The target is endoribonuclease YbeY from Calditerrivibrio nitroreducens.

Target sequence: MEIIFLIDNEKDYPLNVDMLQDISYEILKHEKISFPFNTAEISLVITDDEEMKEINRLYRKIDSTTDVLSFPINDGKDIKSNILGDIVISYDKAKSQSVENECTIEEEIAFLFIHGLLHLLGYDHDSSEVDEKEMFEMQEDFFQKFFNK

Starting minibinder sequence: MKSIYDRIKEYVEEKLKKIGFPEEFIEEAMEEAEDVIREVFEEFGIEEIEDDEQFNQIAARVLSMLIRRRLFPQ

Co-folded model of the target and the binder:
């Protein structure tokens, strides 16, 4: 299976794309997800708080920034397209959260990316408290596994 | 009888609702739908959609392009 990133990083923030690709491969393999054409396409946007605030305003009608947003193309876990959707991360938020969490910014970006990818794969499709807890536990498990924590 | 354009537009509009975009966003995105569909047909070099798998792929590409144009304008 091939993973295709479409990356938008106009401000040229430091970004370990190979790491994010390895993480994506491990999650998709672990969850035994298959795609049409044996490829998975993920759009990744790395931006700042100002642009994230505007995106959040357009999407949620909330006039504030956030750390990660995702926009899934498939219906929950019913994968009909190899185009998974968009993951948008605020580098400003990742930087401040990495300090608070006493981790590297690469680790924080990976943590947020895992959250976004699980969302694209439909792990929160009912928005129940149980689904949210299970998704967070998966996010933590993949993060710890990949970084050996 | 629904045209292929109408079928794709219905698919895309329903997906935008399921993703949770507000009505205003959806209305504005759908104003561009026919142009985006035409661009995708030209990109793939197609005139007809032959089966459901091809339909899903084309419609997903249209949806993706509409979302990106609205969220990440130049």
């Amino acid at each position: 299976m091939e993973i295709i990133f479409l990356i938008d990083n106009e401000k040229d923030y430091p970004l370990n794309v190979d790491m994010l690709q390895d993480i994506s491969y491990e999650i998709l393999k672990h969850e035994k997800i298959s795609f049409p054409f044996n490829t998975a396409e993920i759009s990744l946007v790395i931006t700042d708080d100002e642009e994230m605030k505007e995106i959040n305003r357009l999407y949620r009608k909330i006039d504030s920034t956030t750390d990660v947003l995702s926009f899934p193309i498939n219906d929950g876990k019913d994968i009909k397209s190899n185009i998974l959707g968009d993951i948008v991360i605020s580098y400003d938020k990742a930087k401040s959260q990495s300090v608070e969490n006493e981790c590297t910014i690469e680790e924080e970006i990976a943590f947020l990316f895992i959250h976004g990818l699980l969302h694209l794969l439909g792990y929160d499709h009912d928005s129940s408290e149980v689904d949210e807890k299970e998704m967070f536990e998966m996010q933590e498990d993949f993060f710890q596994k990949f970084f050996n924590k | 009888m629904k045209s292929i354009y109408d079928r794709i537009k219905e698919y895309v509009e329903e997906k935008l609702k399921k993703i949770g975009f507000p009505e205003e966003f959806i209305e504005e995105a759908m104003e561009e739908a026919e142009d985006v569909i035409r661009e995708v047909f030209e990109e793939f070099g197609i005139e007809e959609i032959e089966d459901d798998e091809q339909f899903n792929q084309i419609a997903a590409r249209v949806l993706s392009m509409l979302i990106r144009r609205r969220l990440f304008p130049q």

All structures and binding outcomes here are computational predictions, not measurements.

## Variant 1

Suppose leucine 71 to alanine is introduced into the binder. What happens to binding?

Result: It is predicted to weaken. Leu71 rests against target Ile55, Leu58 and Phe71, whereas alanine only grazes Ile55, probably leaving this hydrophobic patch poorly covered. New contacts from binder Phe72 do not compensate. The parent sequence, meaning the best design so far, stays unchanged.

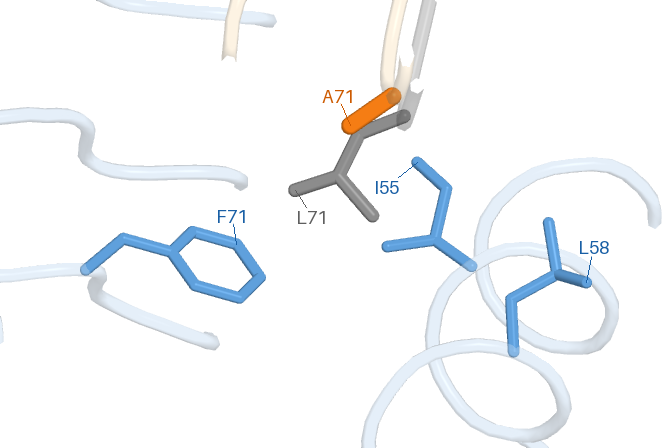
Leucine 71 to alanine, with the old side chain gray, the new one orange, and target Ile55, Leu58 and Phe71 blue. These views use one predicted model apiece and draw its polar contacts as dashes; the text goes by what most predictions agree on, which may be fewer bonds.

## Variant 2

What is the consequence of phenylalanine 21 to asparagine, phenylalanine 25 to leucine and arginine 61 to tyrosine?

Result: Predicted binding falls sharply, and the variant is dropped. It cannot be placed reliably on the target. The substitutions remove Phe21's aromatic packing against target Tyr59 and Phe71, and Arg61's salt bridge to target Glu41, either of which could matter. Phe25 has little target contact to lose.

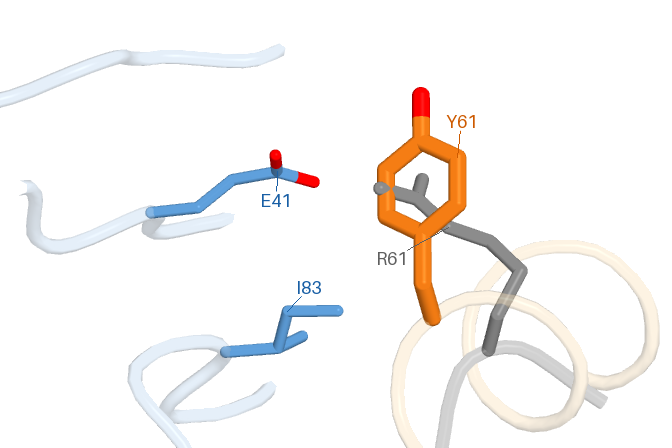
Arginine 61 to tyrosine, beside target Glu41 and Ile83.

## Variant 3

How does binding fare with glutamine 57 to tyrosine, alanine 60 to tryptophan and serine 64 to arginine?

Result: Modelled binding is severely impaired, so the parent sequence stands. No dependable bound arrangement emerges. In the parent, Gln57 hydrogen-bonds to target Asn82, and Ala60 lies against target Ile83. Three larger side chains on one helix face may crowd this surface.

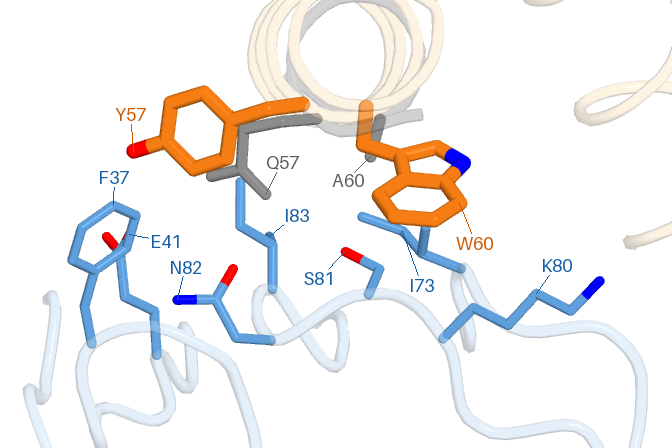
Glutamine 57 to tyrosine and alanine 60 to tryptophan, near target Phe37, Asn82 and Ile83.

## Variant 4

What happens if the binder takes lysine 15 to isoleucine, lysine 18 to isoleucine and glutamate 53 to arginine?

Result: Binding is expected to weaken greatly, and none is kept. Both lysines lose salt bridges to target Asp75, and position 15 loses its hydrogen bond to the backbone of target Ile73. Isoleucine's side chain can supply neither, plausibly outweighing Arg53's new packing against target Phe37.

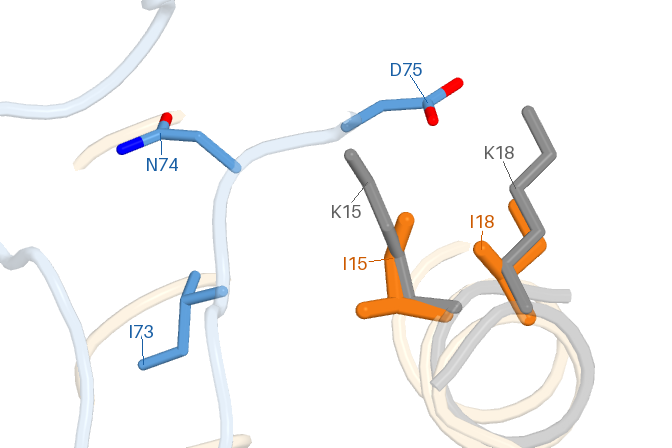
Lysines 15 and 18 to isoleucine, beside target Ile73, Asn74 and Asp75.

## Variant 5

What does phenylalanine 72 to leucine mean for binding?

Result: Predicted binding is reduced, so Phe72 stays. Its ring spans target Val45, Ile55 and Val88, while leucine reaches Val45 and Asp8. The smaller side chain seems to fill this hydrophobic site less well, and neighbouring Leu71 also loses its hold on target Ile55.

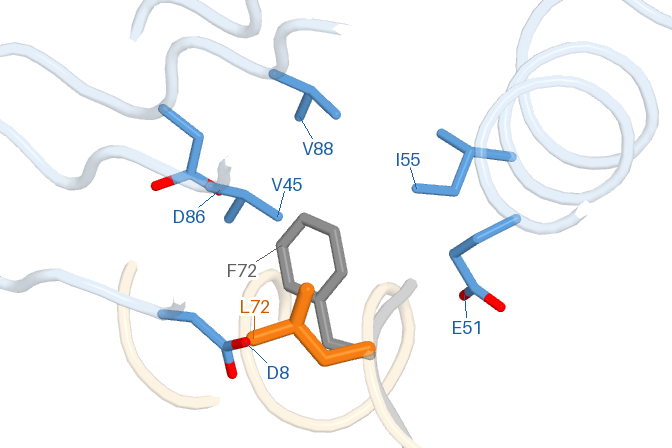
Phenylalanine 72 to leucine, among target Asp8, Val45, Ile55 and Val88.

## Variant 6

What is the binding outcome of glutamine 74 to arginine?

Result: Computed binding improves, and Arg74 joins the parent sequence. Glutamine has no lasting target contact, but arginine forms salt bridges with target Asp8, Glu10 and Glu51. Its long, positively charged side chain appears well matched to this acidic cluster.

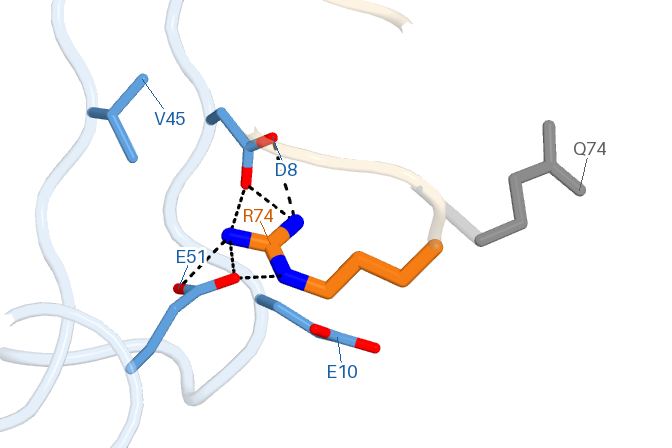
Glutamine 74 to arginine, near target Asp8, Glu10 and Glu51.

## Variant 7

Suppose alanine 60 to histidine is introduced. How does binding respond?

Result: Little change is predicted, and the variant is not adopted. Where alanine only brushes the target, histidine packs against Ile73, Lys80 and Ser81 and hydrogen-bonds to Ser81. Losses may offset this: binder Gln57 gives up its own bond to Ser81, and binder Ile19 its packing against target Tyr59.

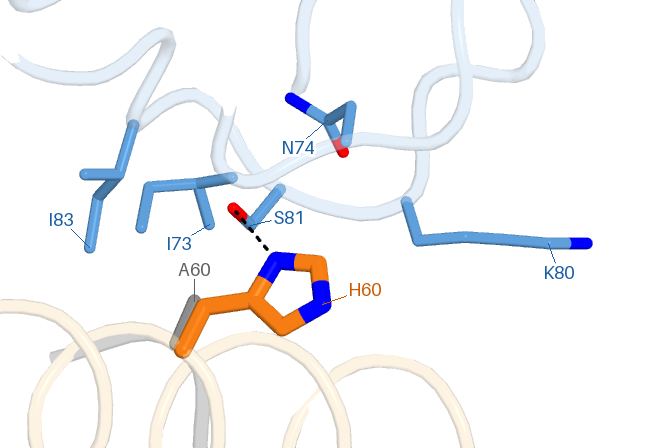
Alanine 60 to histidine, beside target Ile73, Lys80 and Ser81.

## Variant 8

What follows from phenylalanine 21 to tryptophan, glutamate 53 to glycine and leucine 63 to isoleucine?

Result: Modelled binding is reduced, and the parent sequence remains. Trp21 still meets target Tyr59 and Phe71, and Ile63 still meets target Ile73, but binder Ile19 and Gln57 lose contacts. A bulkier ring or a helix loosened by glycine could be responsible, though neither is tested alone.

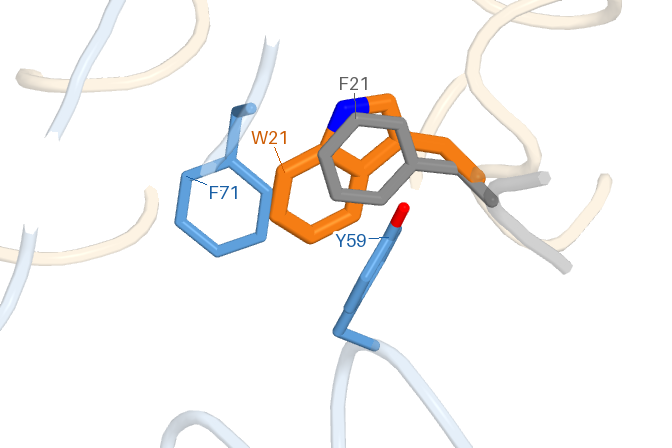
Phenylalanine 21 to tryptophan, beside target Tyr59 and Phe71.

## Variant 9

How does binding fare with arginine 68 to histidine?

Result: Predicted binding is essentially unchanged, so Arg68 stays. In this parent sequence it only skims target Ser43 and Asp86. Histidine hydrogen-bonds to Asp86, suggesting that this polar site accepts either residue.

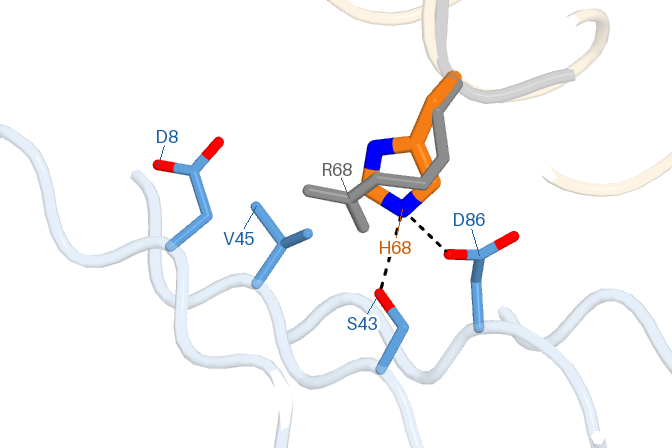
Arginine 68 to histidine, near target Ser43 and Asp86.

## Variant 10

What happens if asparagine 56 to glutamine, leucine 71 to serine and arginine 74 to glutamine are combined?

Result: Binding is predicted to weaken greatly, and the variant is discarded. Its position on the target is too uncertain to read contacts. Losing both Leu71's hydrophobic packing and Arg74's salt bridges is a likely cause, consistent with variants 1 and 6. The effect of Gln56 is unknown.

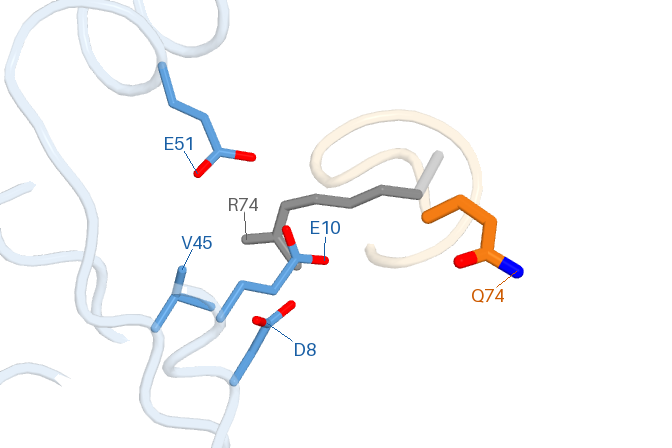
Arginine 74 to glutamine, near target Asp8, Glu10 and Glu51.

## Variant 11

What is the consequence of isoleucine 19 to leucine, asparagine 56 to tyrosine and arginine 74 to glutamine?

Result: Computed binding is reduced, and none is retained. Leu19 keeps the backbone hydrogen bond to target Tyr59 but shifts its packing to Pro72, while Tyr56 keeps contact with target Lys80. Gln74 forfeits the salt bridges gained in variant 6, which probably contributes to the decline.

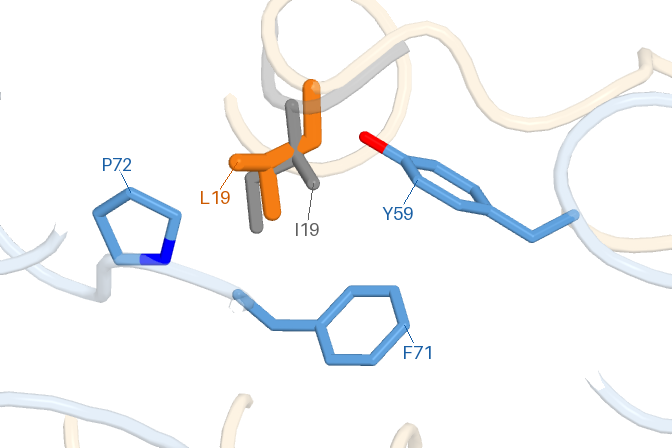
Isoleucine 19 to leucine, near target Tyr59, Phe71 and Pro72.

## Variant 12

What is the binding outcome of alanine 60 to histidine, serine 64 to lysine and arginine 70 to methionine?

Result: Predicted binding improves, and all three enter the parent sequence. Unlike the short serine, Lys64 forms a salt bridge with target Glu41, hydrogen-bonds to Ser43 and lies against Ile83. His60 nestles among target Ile73, Asn74, Lys80 and Ser81, hydrogen-bonding to the last. Position 70 hardly meets target Leu58 before or after, while binder Arg68 gains a salt bridge to target Asp8. Since His60 alone changes little, Lys64 is a plausible contributor, but the gain can be assigned only to the combination.

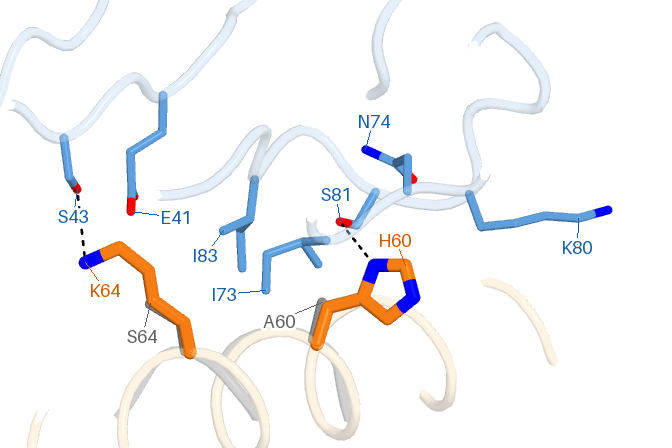
Alanine 60 to histidine and serine 64 to lysine, near target Glu41, Ser43, Ile73, Ser81 and Ile83.

## Variant 13

Suppose proline 22 to arginine is introduced. What happens to binding?

Result: It is expected to weaken, so Pro22 stays. This loop proline sits against target Tyr59 and Lys61. Arginine hydrogen-bonds to the backbone of target Leu58 but brings positive charge close to Lys61, and neither it nor binder Ile19 now packs against Tyr59. Repulsion and lost packing may both count.

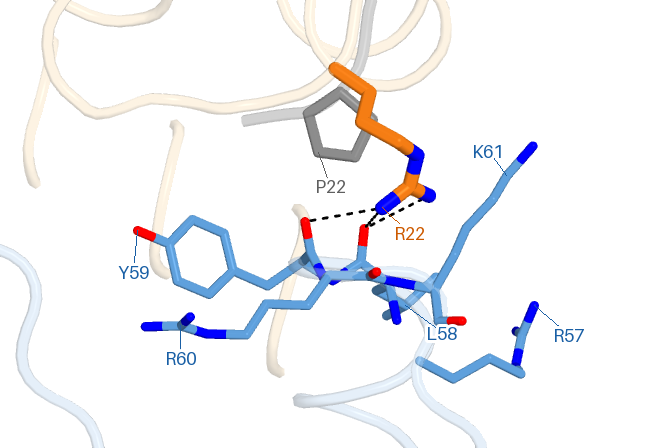
Proline 22 to arginine, beside target Leu58, Tyr59 and Lys61.

## Variant 14

What does leucine 71 to isoleucine mean for binding?

Result: Modelled binding is reduced, and Leu71 remains. Isoleucine keeps contact with target Ile55 and Phe71 but misses Leu58. The two side chains are equal in size and differ in branching, so shape appears to matter as well as hydrophobicity.

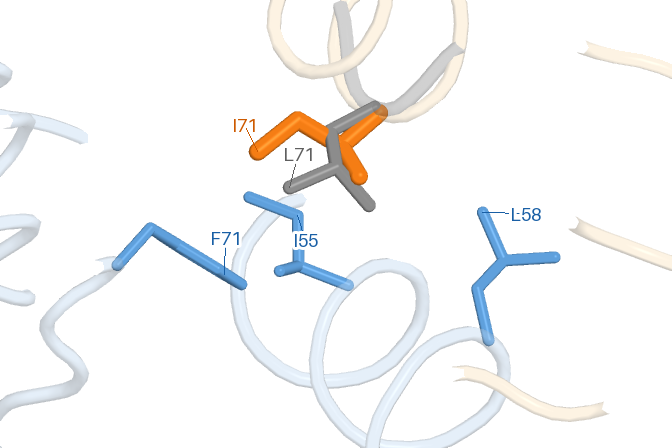
Leucine 71 to isoleucine, beside target Ile55, Leu58 and Phe71.

## Variant 15

How does binding fare with glutamate 24 to aspartate?

Result: Predicted binding is about the same, and Glu24 stays. Both acids form a salt bridge from the binder's second helix to target Lys61, so the shorter reach seems sufficient.

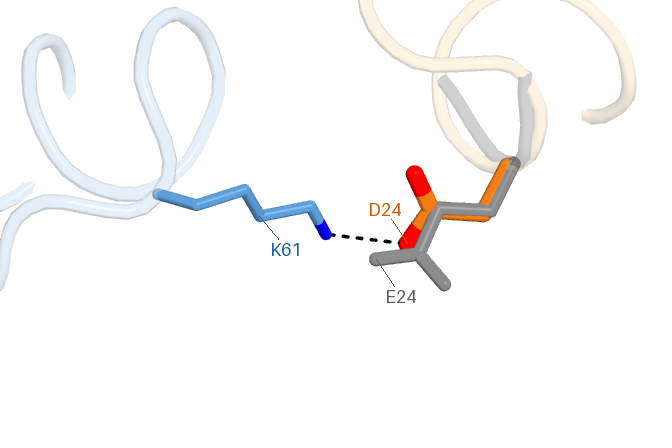
Glutamate 24 to aspartate, beside target Lys61.

## Variant 16

What happens if asparagine 56 to tyrosine is introduced alone?

Result: Little change is expected, and Asn56 stays. Either residue leans on target Lys80, and the larger ring finds no additional partner.

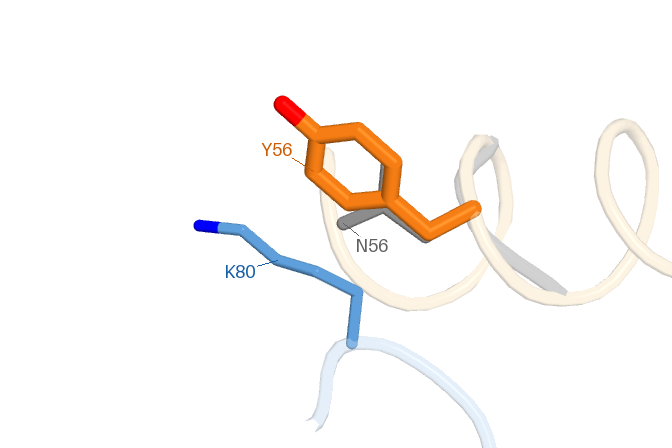
Asparagine 56 to tyrosine, beside target Lys80.

## Variant 17

What follows from lysine 2 to methionine, tyrosine 11 to glutamate and glutamate 14 to alanine?

Result: Computed binding is essentially unaltered, and the parent sequence stands. These positions, in or just before the binder's first helix, make no persistent target contact in either form.

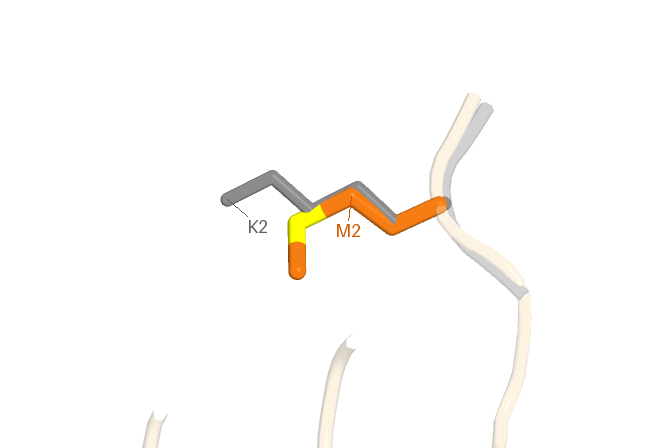
Lysine 2 to methionine, with no target residue close enough to be drawn.

## Variant 18

What is the binding outcome of aspartate 6 to glutamate, asparagine 56 to tyrosine and proline 73 to glycine?

Result: Predicted binding is much the same, and none is adopted. Binder positions 6 and 73 still have no stable target partner, and Tyr56 preserves packing against target Lys80. Binder Phe72 loses contact with target Glu51 at no evident cost.

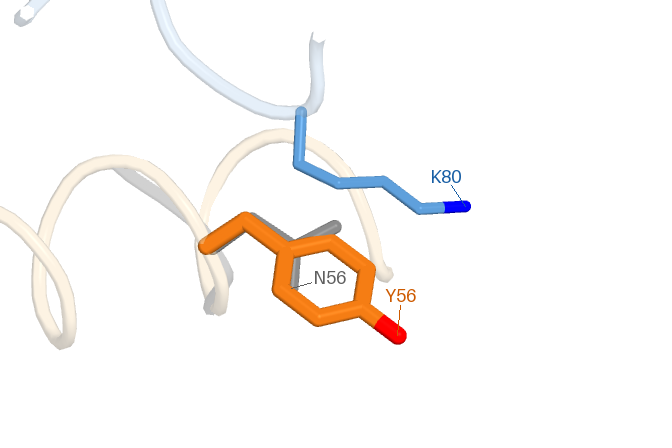
Asparagine 56 to tyrosine, next to target Lys80.

## What does this target want from a binder?

The best design is variant 12, which carries alanine 60 to histidine, serine 64 to lysine, arginine 70 to methionine and glutamine 74 to arginine. It is predicted to bind far better than the starting design, with a confidently modelled interface.

Final sequence: MKSIYDRIKEYVEEKLKKIGFPEEFIEEAMEEAEDVIREVFEEFGIEEIEDDEQFNQIAHRVLKMLIRRMLFPR

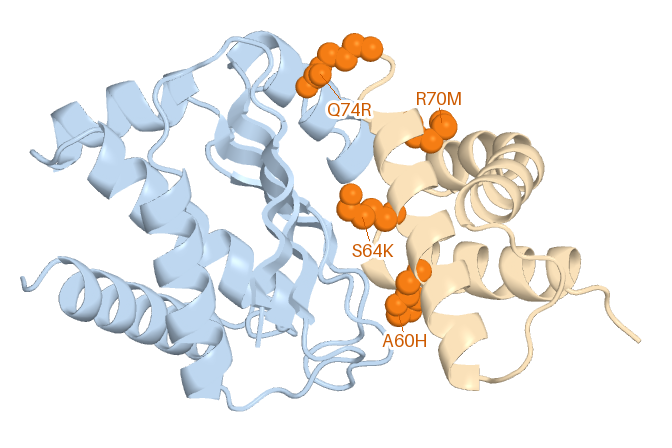
The final complex, with the target pale blue, the binder pale orange and side chains that differ from the start as orange spheres.

The predictions favor positive side chains facing the target's acids: binder Arg74 at Asp8, Glu10 and Glu51, Arg61 and Lys64 at Glu41, and Lys15 and Lys18 at Asp75. Of these, only Arg74 is tested in isolation. They also favor closely fitting hydrophobic residues, with binder Leu71 against target Ile55, Leu58 and Phe71, and binder Phe72 against target Val45, Ile55 and Val88. Binder Ile19, Phe21 and Pro22 gather around target Tyr59, while binder Gln57 and His60 supply hydrogen bonds to the target loop bearing Ser81 and Asn82.

Binder positions 24, 56 and 68 tolerate the single substitutions tried. The predictions argue against shrinking or rebranching Leu71, replacing Phe72 with leucine, stripping away the positive charges at 15, 18 or 74, placing arginine beside target Lys61, or putting bulky residues at 57, 60 and 64 all at once.